Fitting a nanobody to a viral head-tail joining protein

A protein surface that mixes charged and nonpolar groups poses two problems at once. A binder gains by shielding the nonpolar groups from water, but it pays for any charge that it buries without a partner. The site on this target, a viral head-tail joining protein, was such a surface, with lysines, arginines and glutamates lying among leucines, isoleucines and aromatic rings.

The target sequence: MSIFTDAQRKTTEKIQQYGGALRVVRTSPVDEVTGTGGVDTIVGSGKAIQTEYSTRAIDGDKIKVGDKRLLVEASVVLQEDDKVQFAGKIWTVKRIEELNLDGNTRIFAKVQVRA

The starting nanobody: EVQLQASGGGLVQAGGSLRLSCAASGSLFRMYTMAWYRQSPGKERELVAKSWDTDTEYADSVKGRFTISNDAAKNTVDLQMNSLKPEDTAVYYCNADLNGMYASSSEEDQVWGQGTQVTVSS

Predicted complex (target, then binder):
């Protein structure tokens, strides 16, 4: 067992213990001819912890007022512009920073989200 | 947001002891790596000790003399400094870092407390 696999386990345990449910939400395309689609479905799930950016970090450009940082367990796969349901709101993923020091073991992700 | 308040600095004779304490305000202290750094005049700030969960790391210059302890229930991290030497004289800073045990985070993911002066006289 590598130190990174151990770090992933410990980090996941903390996120599971202190975090809330996070769901990856995808909206189906709308067919303009038939009016079908536009339906939200949950395509992934896991746990995350919400934290706040410091006032110093909020620059109004990269990080805007109201942006939150989610600490997301390694099992959840996200991409920029995904929608996530967390804490009773729908958020858009703006940036993902994965901690993956050996290239093989995702320890957790720091995810900037915007409502 | 997490905010850090360090205390416990002061003047002590060589061979003496001090205990520094860092209290964190805000939520989610448990995810941060808590650390103590120090900076002497004319030198770069250097890591003294860091702690995450049950893992600790110490600078070689303080091993066996300093002990870091982390209490997630009280949101505190303490540095017990024993057998103090004049070369330990510095401003000591508390730090919280989301990646700290594994890699340094960018500045947006770090929090620094105000420094506390430790002066060790001969």
């Amino acid at each position: 067992m590598s130190i990174f696999t151990d770090a992933q386990r410990k980090t996941t345990e903390k996120i599971q213990q202190y975090g809330g449910a996070l769901r990856v939400v995808r909206t189906s395309p709308v067919d303009e001819v038939t009016g079908t689609g536009g339906v939200d479905t949950i395509v992934g799930s896991g746990k995350a912890i919400q934290t706040e950016y410091s006032t110093r970090a909020i620059d109004g450009d990269k990080i805007k007022v109201g942006d939150k940082r989610l600490l997301v367990e390694a099992s959840v796969v996200l991409q920029e512009d995904d929608k996530v349901q967390f804490a009773g709101k729908i958020w858009t993923v703006k940036r993902i920073e994965e901690l993956n020091l050996d290239g093989n073991t995702r320890i957790f992700a720091k995810v900037q989200v915007r409502a | 947001e997490v905010q850090l308040q360090a205390s416990g600095g002061g003047l002590v004779q060589a061979g003496g002891s001090l205990r520094l304490s860092c209290a964190a305000s805000g939520s989610l202290f448990r995810m941060y790596t808590m650390a103590w750094y120090r900076q002497s005049p004319g030198k770069e700030r250097e890591l003294v000790a860091k702690s995450w969960d049950t893992d600790t790391e110490y600078a070689d210059s303080v091993k066996g003399r300093f002990t870091i302890s982390n209490d997630a229930a009280k949101n505190t991290v303490d540095l017990q400094m024993n057998s103090l030497k004049p070369e330990d004289t510095a401003v000591y800073y508390c730090n919280a870092d989301l990646n700290g045990m594994y890699a340094s985070s960018s500045e947006e993911d770090q929090v620094w407390g105000q420094g506390t002066q430790v002066t060790v006289s001969s």

Residues were numbered sequentially along each chain, without an antibody numbering scheme, and all substitutions were in the binder. The structures and binding effects described here were computed, and only experiments could confirm them.

The first mutant, D55N+N99K, was predicted to be a far weaker binder than the starting design. Binder Asp55 had formed a salt bridge with target Lys10, while binder Asn99 had touched target Leu99 and hydrogen-bonded to target Lys110. The mutant could not be placed reliably on the target. Removing a negative charge beside one lysine and adding a positive charge beside another were both plausible causes.

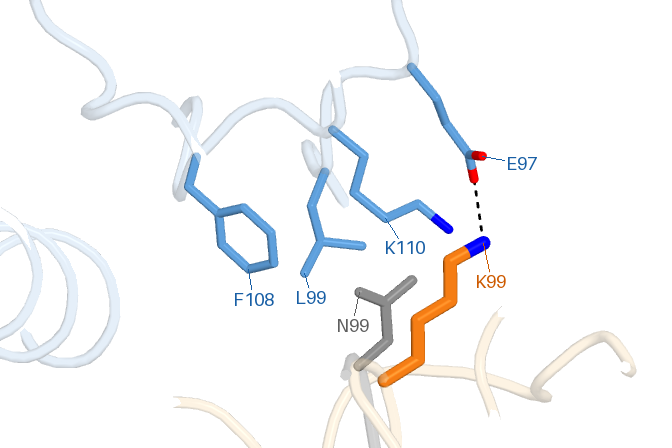
N99K near target Glu97, Leu99 and Lys110, with the old side chain in gray, the new one in orange and target residues in blue. Here and below, any dashes link polar atoms that lie close in one sampled model; the text follows the consensus of the predictions, so the two can differ.

When R30I+Y102W was modeled, the complex was stabilized, and this mutant became the best design so far. In CDR1, Ile30 gave up the arginine's hydrogen bond to target Tyr18 but lay against that residue and target Lys14. In CDR3, Trp102 kept the tyrosine's contacts with target Ala7 and Leu99. Binder Met31 also gained contact with target Thr11 and Phe108. Better nonpolar packing was a likely explanation, although neither substitution could be credited alone.

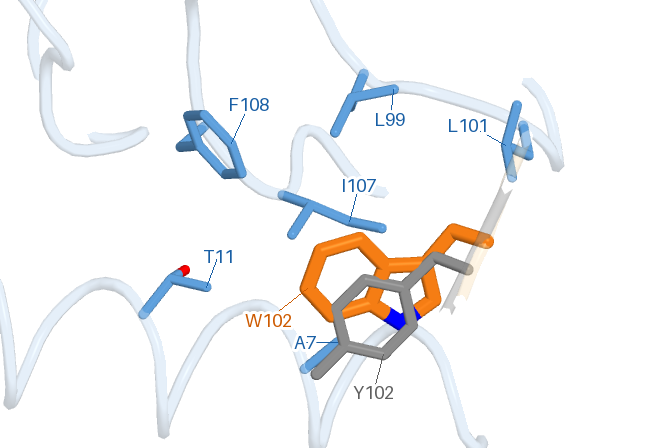
Y102W near target Ala7, Thr11, Leu99 and Leu101.

Predicted binding after L98S+E108Q was far weaker than for the best design so far, and no dependable structure emerged. Binder Leu98 had rested against target Arg69, Leu71 and Lys110, and binder Glu108 had paired with target Lys62 and Arg95. Serine offered little nonpolar surface and glutamine no charge, so CDR3 probably lost two kinds of support together.

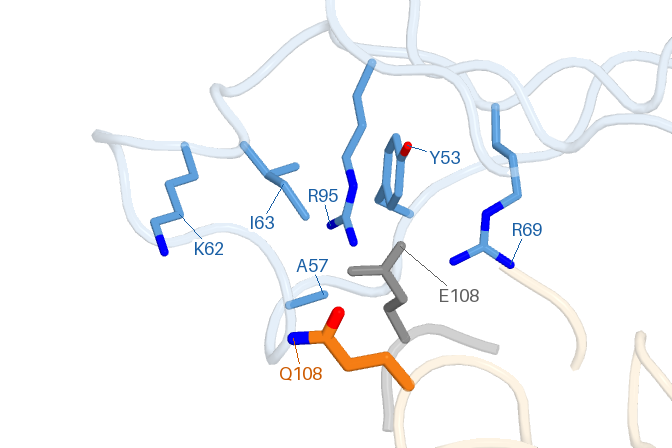
E108Q near target Lys62, Arg69 and Arg95.

The nanobody with W52N was a weaker predicted binder. In CDR2, Trp52 had covered Lys10, Thr11 and Lys14 on a target helix, whereas Asn52 made no lasting contact. Neighboring binder Asp53 also lost its salt bridge to target Lys10 and its packing against target Lys14. The broad indole ring seemed to suit the hydrocarbon stems of these lysines in a way that a small amide could not.

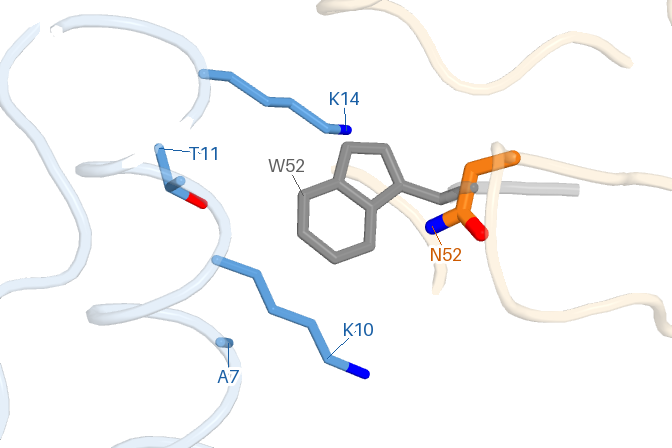
W52N near target Lys10, Thr11 and Lys14.

When W52Y+D109G was modeled, the complex was greatly destabilized, and its geometry became uncertain. Besides shrinking the ring on the target helix, the pair removed binder Asp109, which had formed salt bridges from CDR3 to target Arg69 and Lys110. Leaving those charges without their partner may have been costly, but the result could not show whether tyrosine alone would serve at binder position 52.

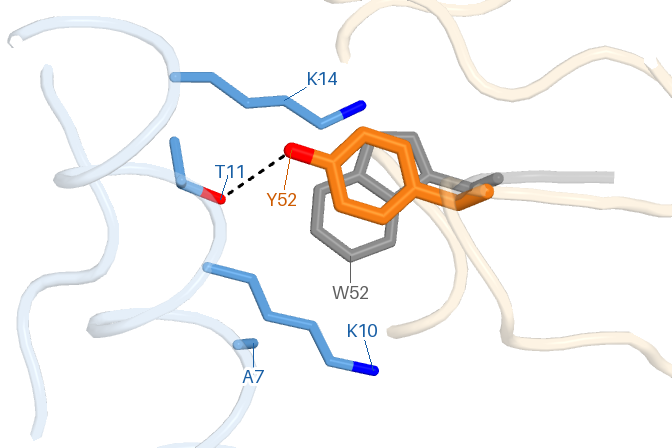
W52Y near target Ala7, Lys10, Thr11 and Lys14.

Computed binding after T54G+L98Y was weaker. In CDR2, Thr54 had only grazed target Lys10, and glycine made no consistent contact. Binder Tyr98 retained the leucine's partners and also reached target Thr51. Contacts appeared elsewhere too, but binder Met31, Tyr32 and Asp53 lost interactions with target Thr11, Arg69 and Lys10, respectively. The bulkier ring or the more flexible glycine may have shifted the fit, at a cost that the new contacts did not repay.

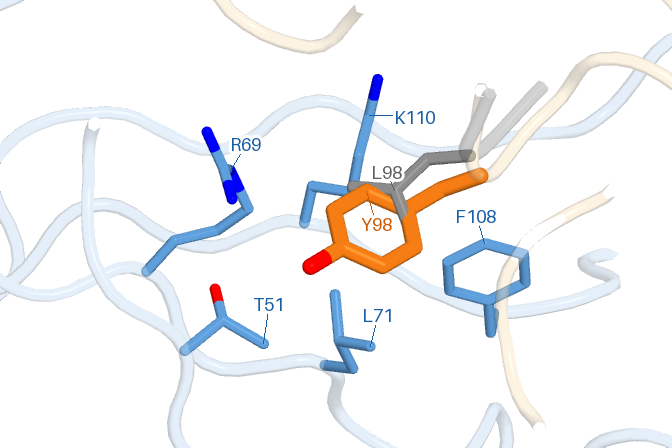
L98Y near target Thr51, Arg69, Leu71 and Lys110.

The W52H+W102V mutant was expected to bind more weakly than the best design so far. Binder His52 hydrogen-bonded to target Lys14 in place of the tryptophan's broad packing, and binder Asp53 lost the same interactions as with W52N. Binder Val102 touched target Leu101 instead of Ala7 and Leu99. Both replacements were smaller than tryptophan and probably covered the target less well.

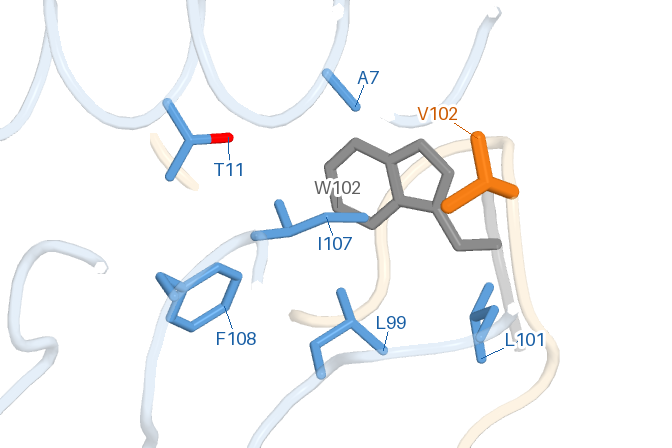
W102V near target Ala7, Leu99 and Leu101.

When N99D was modeled, the stability of the complex was essentially unaffected, and the substitution was not kept. Binder Asp99 formed a salt bridge with target Lys110, replacing the asparagine's hydrogen bond to that lysine and its contact with target Leu99. The added attraction may have been offset by the lost packing and the cost of stripping water from a carboxylate.

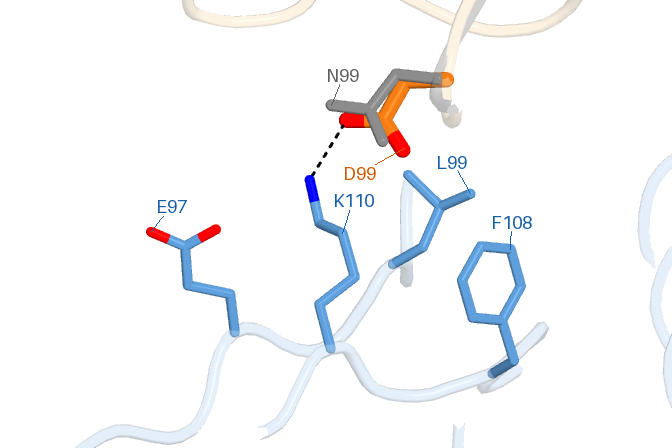
N99D near target Glu97, Leu99 and Lys110.

Predicted binding after A103I+E107W was stronger, and both CDR3 substitutions joined the best design so far. Binder Ile103 met target Leu101, as alanine had, but with a larger nonpolar side chain. Binder Trp107 exchanged the glutamate's salt bridge with target Arg56 for packing against that arginine and target Ala57. Binder Glu108 also moved away from the like charge of target Glu97, while losing a backbone hydrogen bond to target Arg69. Added burial at either substituted position could have explained the gain.

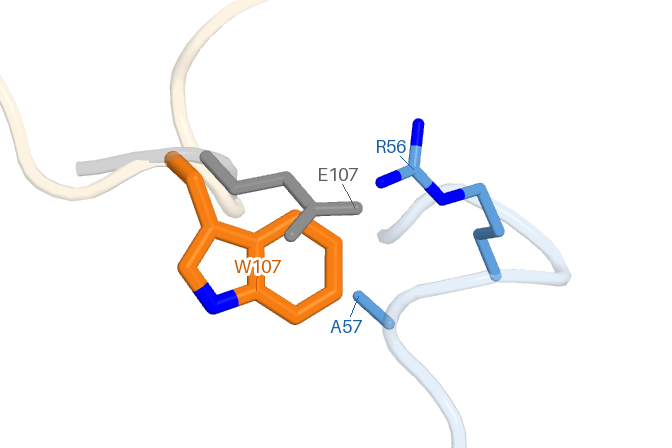
E107W near target Arg56 and Ala57.

The nanobody with L28R was a stronger predicted binder and became the best design so far. By this stage, Leu28 in CDR1 had no persistent contact with the target. Arg28 lay against target Ile49 and hydrogen-bonded to the backbone of target Tyr18, suggesting that both its long stem and its polar tip were useful. Nearby, binder Ser27 gained a hydrogen bond to the backbone of target Glu52, and binder Val2 settled against target Glu52 and Ser54.

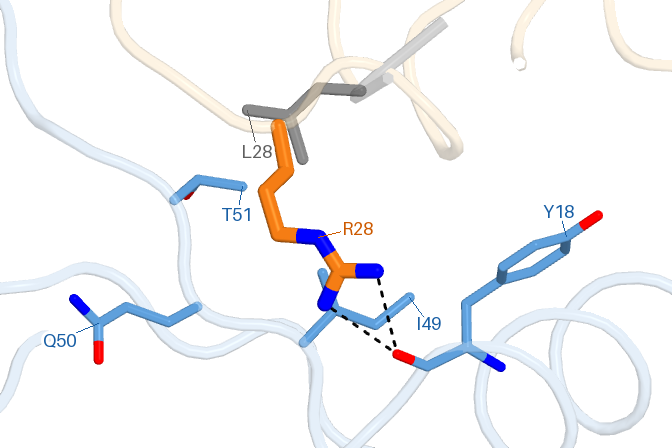
L28R near target Tyr18, Ile49 and Gln50.

When G26E+L98N was modeled, the complex was greatly destabilized, with no trustworthy binding arrangement. Gly26 in CDR1 had brushed target Glu52, so a glutamate there risked repulsion. Binder Asn98 put a polar amide where leucine had met target Leu71 and the long side chains of target Arg69 and Lys110. Either mismatch could have been responsible.

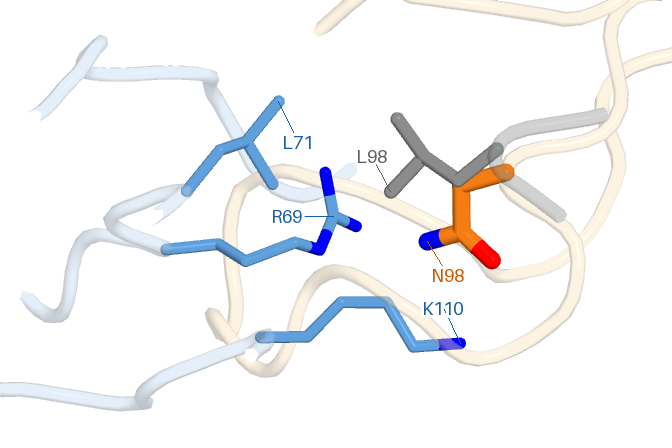
L98N, laid onto the earlier design's pose, near target Arg69, Leu71 and Lys110.

Computed binding after S27N was about the same, so serine stayed. In CDR1, Asn27 preserved the packing and the hydrogen bond to the backbone at target Glu52, and it also touched target Thr51. Either small polar side chain appeared adequate, and the extra contact brought no clear benefit.

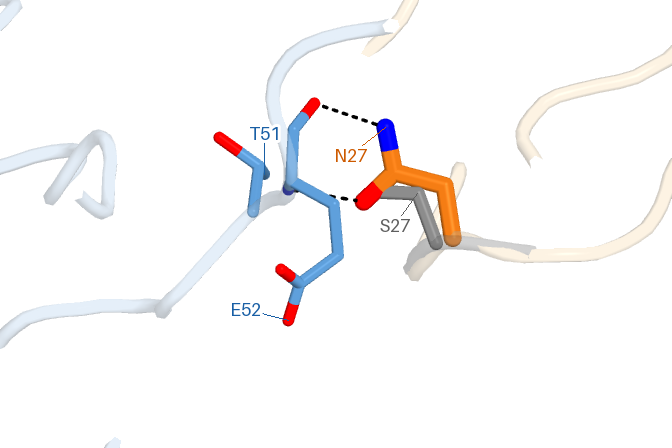
S27N near target Thr51 and Glu52.

The R28K+Y32K mutant was predicted to be a far weaker binder, and its position on the target was unresolved. Lysine kept the charge of binder Arg28 but lacked the guanidinium group available for bonding to the backbone of target Tyr18. Binder Tyr32, also in CDR1, had hydrogen-bonded to target Arg69, which a lysine would more likely repel.

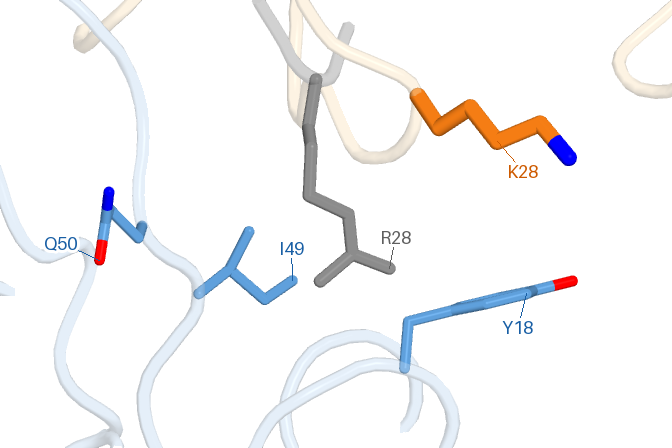
R28K, laid onto the earlier design's pose, near target Tyr18, Ile49 and Gln50.

Modeling N99I+D109F gave a much less stable complex with no reliable structure. Isoleucine might have preserved the contact of binder Asn99 with target Leu99, but phenylalanine could not replace the salt bridges from binder Asp109 to target Arg69 and Lys110. The lost charge was the likelier cause, though the pair did not isolate it.

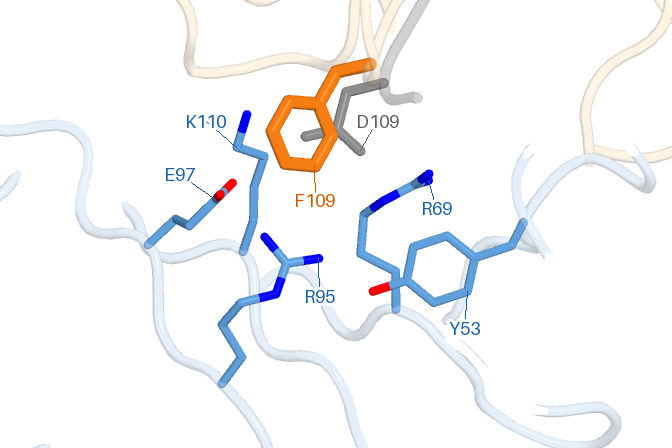
D109F, laid onto the earlier design's pose, near target Arg69, Glu97 and Lys110.

Predicted binding after D55Y+D109T was far weaker, and the new contacts could not be assigned. Both substitutions removed binder carboxylates, one paired with target Lys10 and the other with target Arg69 and Lys110. Neutral hydroxyl groups were apparently poor replacements, even though losing binder Asp109 also removed a like charge from beside target Glu97.

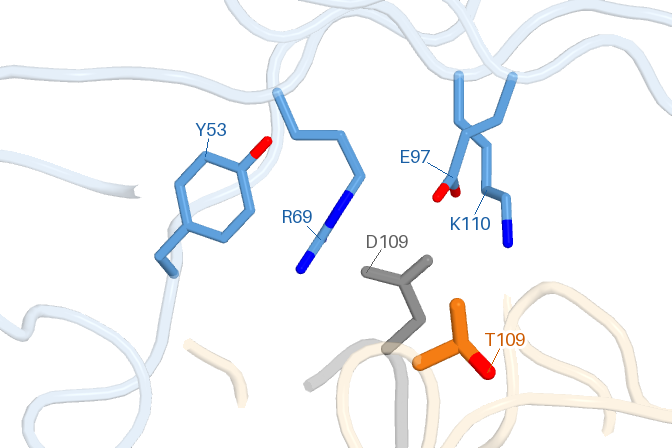
D109T, laid onto the earlier design's pose, near target Arg69, Glu97 and Lys110.

The nanobody with M31S was a far weaker predicted binder and found no convincing placement. Met31 in CDR1 had reached between Thr11, Lys14 and Ile15 on the target helix and Leu71 and Phe108 on the target strands. Serine was presumably too short and polar to fill this largely nonpolar space. Because the substitution came alone, the loss could be traced to this position.

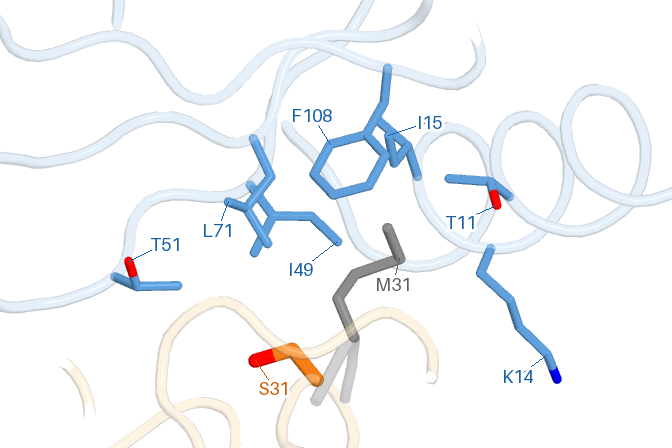
M31S near target Thr11, Lys14, Ile15, Leu71 and Phe108.

When G26Y+R28K was modeled, the complex was greatly destabilized. Neither new residue held a contact with the target, so the links from binder Arg28 to target Tyr18 and Ile49 disappeared. Binder Val2 also left target Glu52 and Ser54, and binder Ser27 lost its hydrogen bond. These losses undid the contacts gained with L28R, although a bulky tyrosine in place of glycine could itself have disturbed the loop.

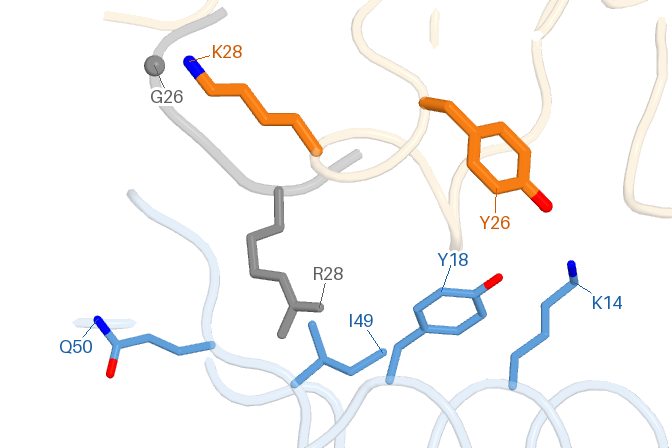
G26Y+R28K, shown with target Lys14, Tyr18, Ile49 and Gln50.

Computed binding after W102F was weaker. Binder Trp102 had spanned target Ala7, Thr11 and Leu99. Phenylalanine kept only Ala7 of those partners and touched target Leu101 instead. An aromatic ring was evidently not sufficient, and the greater reach of the indole probably mattered.

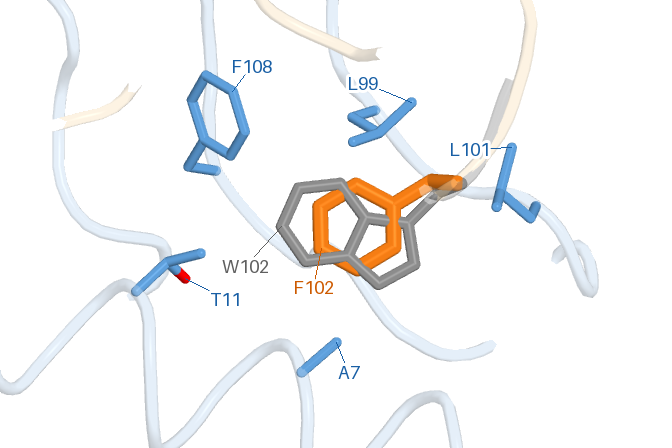
W102F near target Ala7, Thr11, Leu99 and Leu101.

The Y32S mutant was expected to bind far more weakly than the best design so far, and it gave no well-defined complex. Binder Tyr32 had hydrogen-bonded to target Arg69. Serine also carried a hydroxyl, but probably could not hold it far enough out, and the missing ring may have helped to shape CDR1.

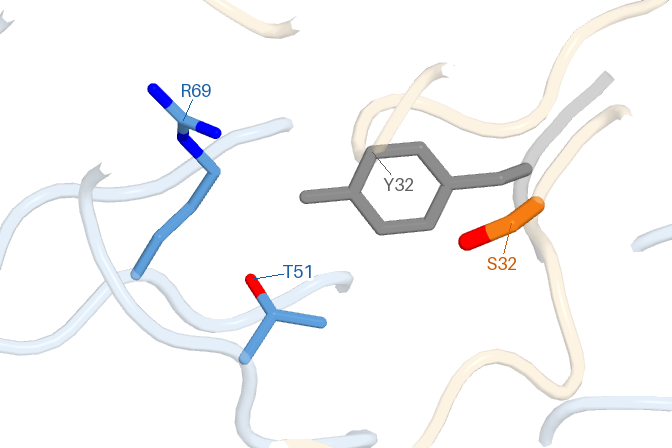
Y32S near target Thr51 and Arg69.

The best design overall carried L28R+R30I+Y102W+A103I+E107W. It was predicted to bind far more strongly than the starting nanobody, and its interface was modeled with confidence.

Its sequence: EVQLQASGGGLVQAGGSLRLSCAASGSRFIMYTMAWYRQSPGKERELVAKSWDTDTEYADSVKGRFTISNDAAKNTVDLQMNSLKPEDTAVYYCNADLNGMWISSSWEDQVWGQGTQVTVSS

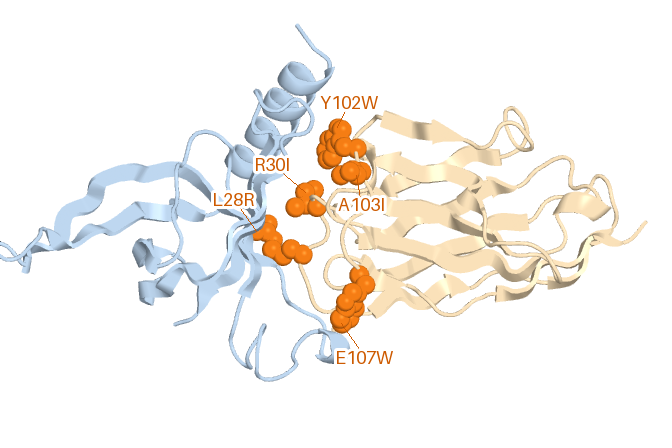
The whole final complex, with the target in pale blue, the binder in pale orange and side chains that differ from the start as orange spheres.

The predictions favored a binder that covered the target's nonpolar surface with substantial side chains. Single substitutions gave the clearest evidence, supporting binder Met31 between the target helix and strands, Trp52 along the helix, and Trp102 across target Ala7, Thr11 and Leu99. They also supported long hydrogen-bonding side chains, with binder Tyr32 reaching target Arg69 and binder Arg28 reaching the backbone of target Tyr18. Binder Ile30, Leu98, Ile103 and Trp107 fitted the preference for nonpolar packing, but were tested only in pairs.

Around this packing, the predictions favored acidic partners for the target's positive charges: binder Asp55 for target Lys10, binder Glu108 for target Lys62 and Arg95, and binder Asp109 for target Arg69 and Lys110. Every mutant that removed one of these fared far worse, although each carried a second substitution. Salt bridges were not equally valuable, since adding one at binder position 99 changed little and the one at position 107 was lost in an improved design. The changes to avoid, by these predictions, were shrinking the large contact residues, putting small polar groups on nonpolar patches, and stripping the binder of its carboxylates at positions 55, 108 and 109.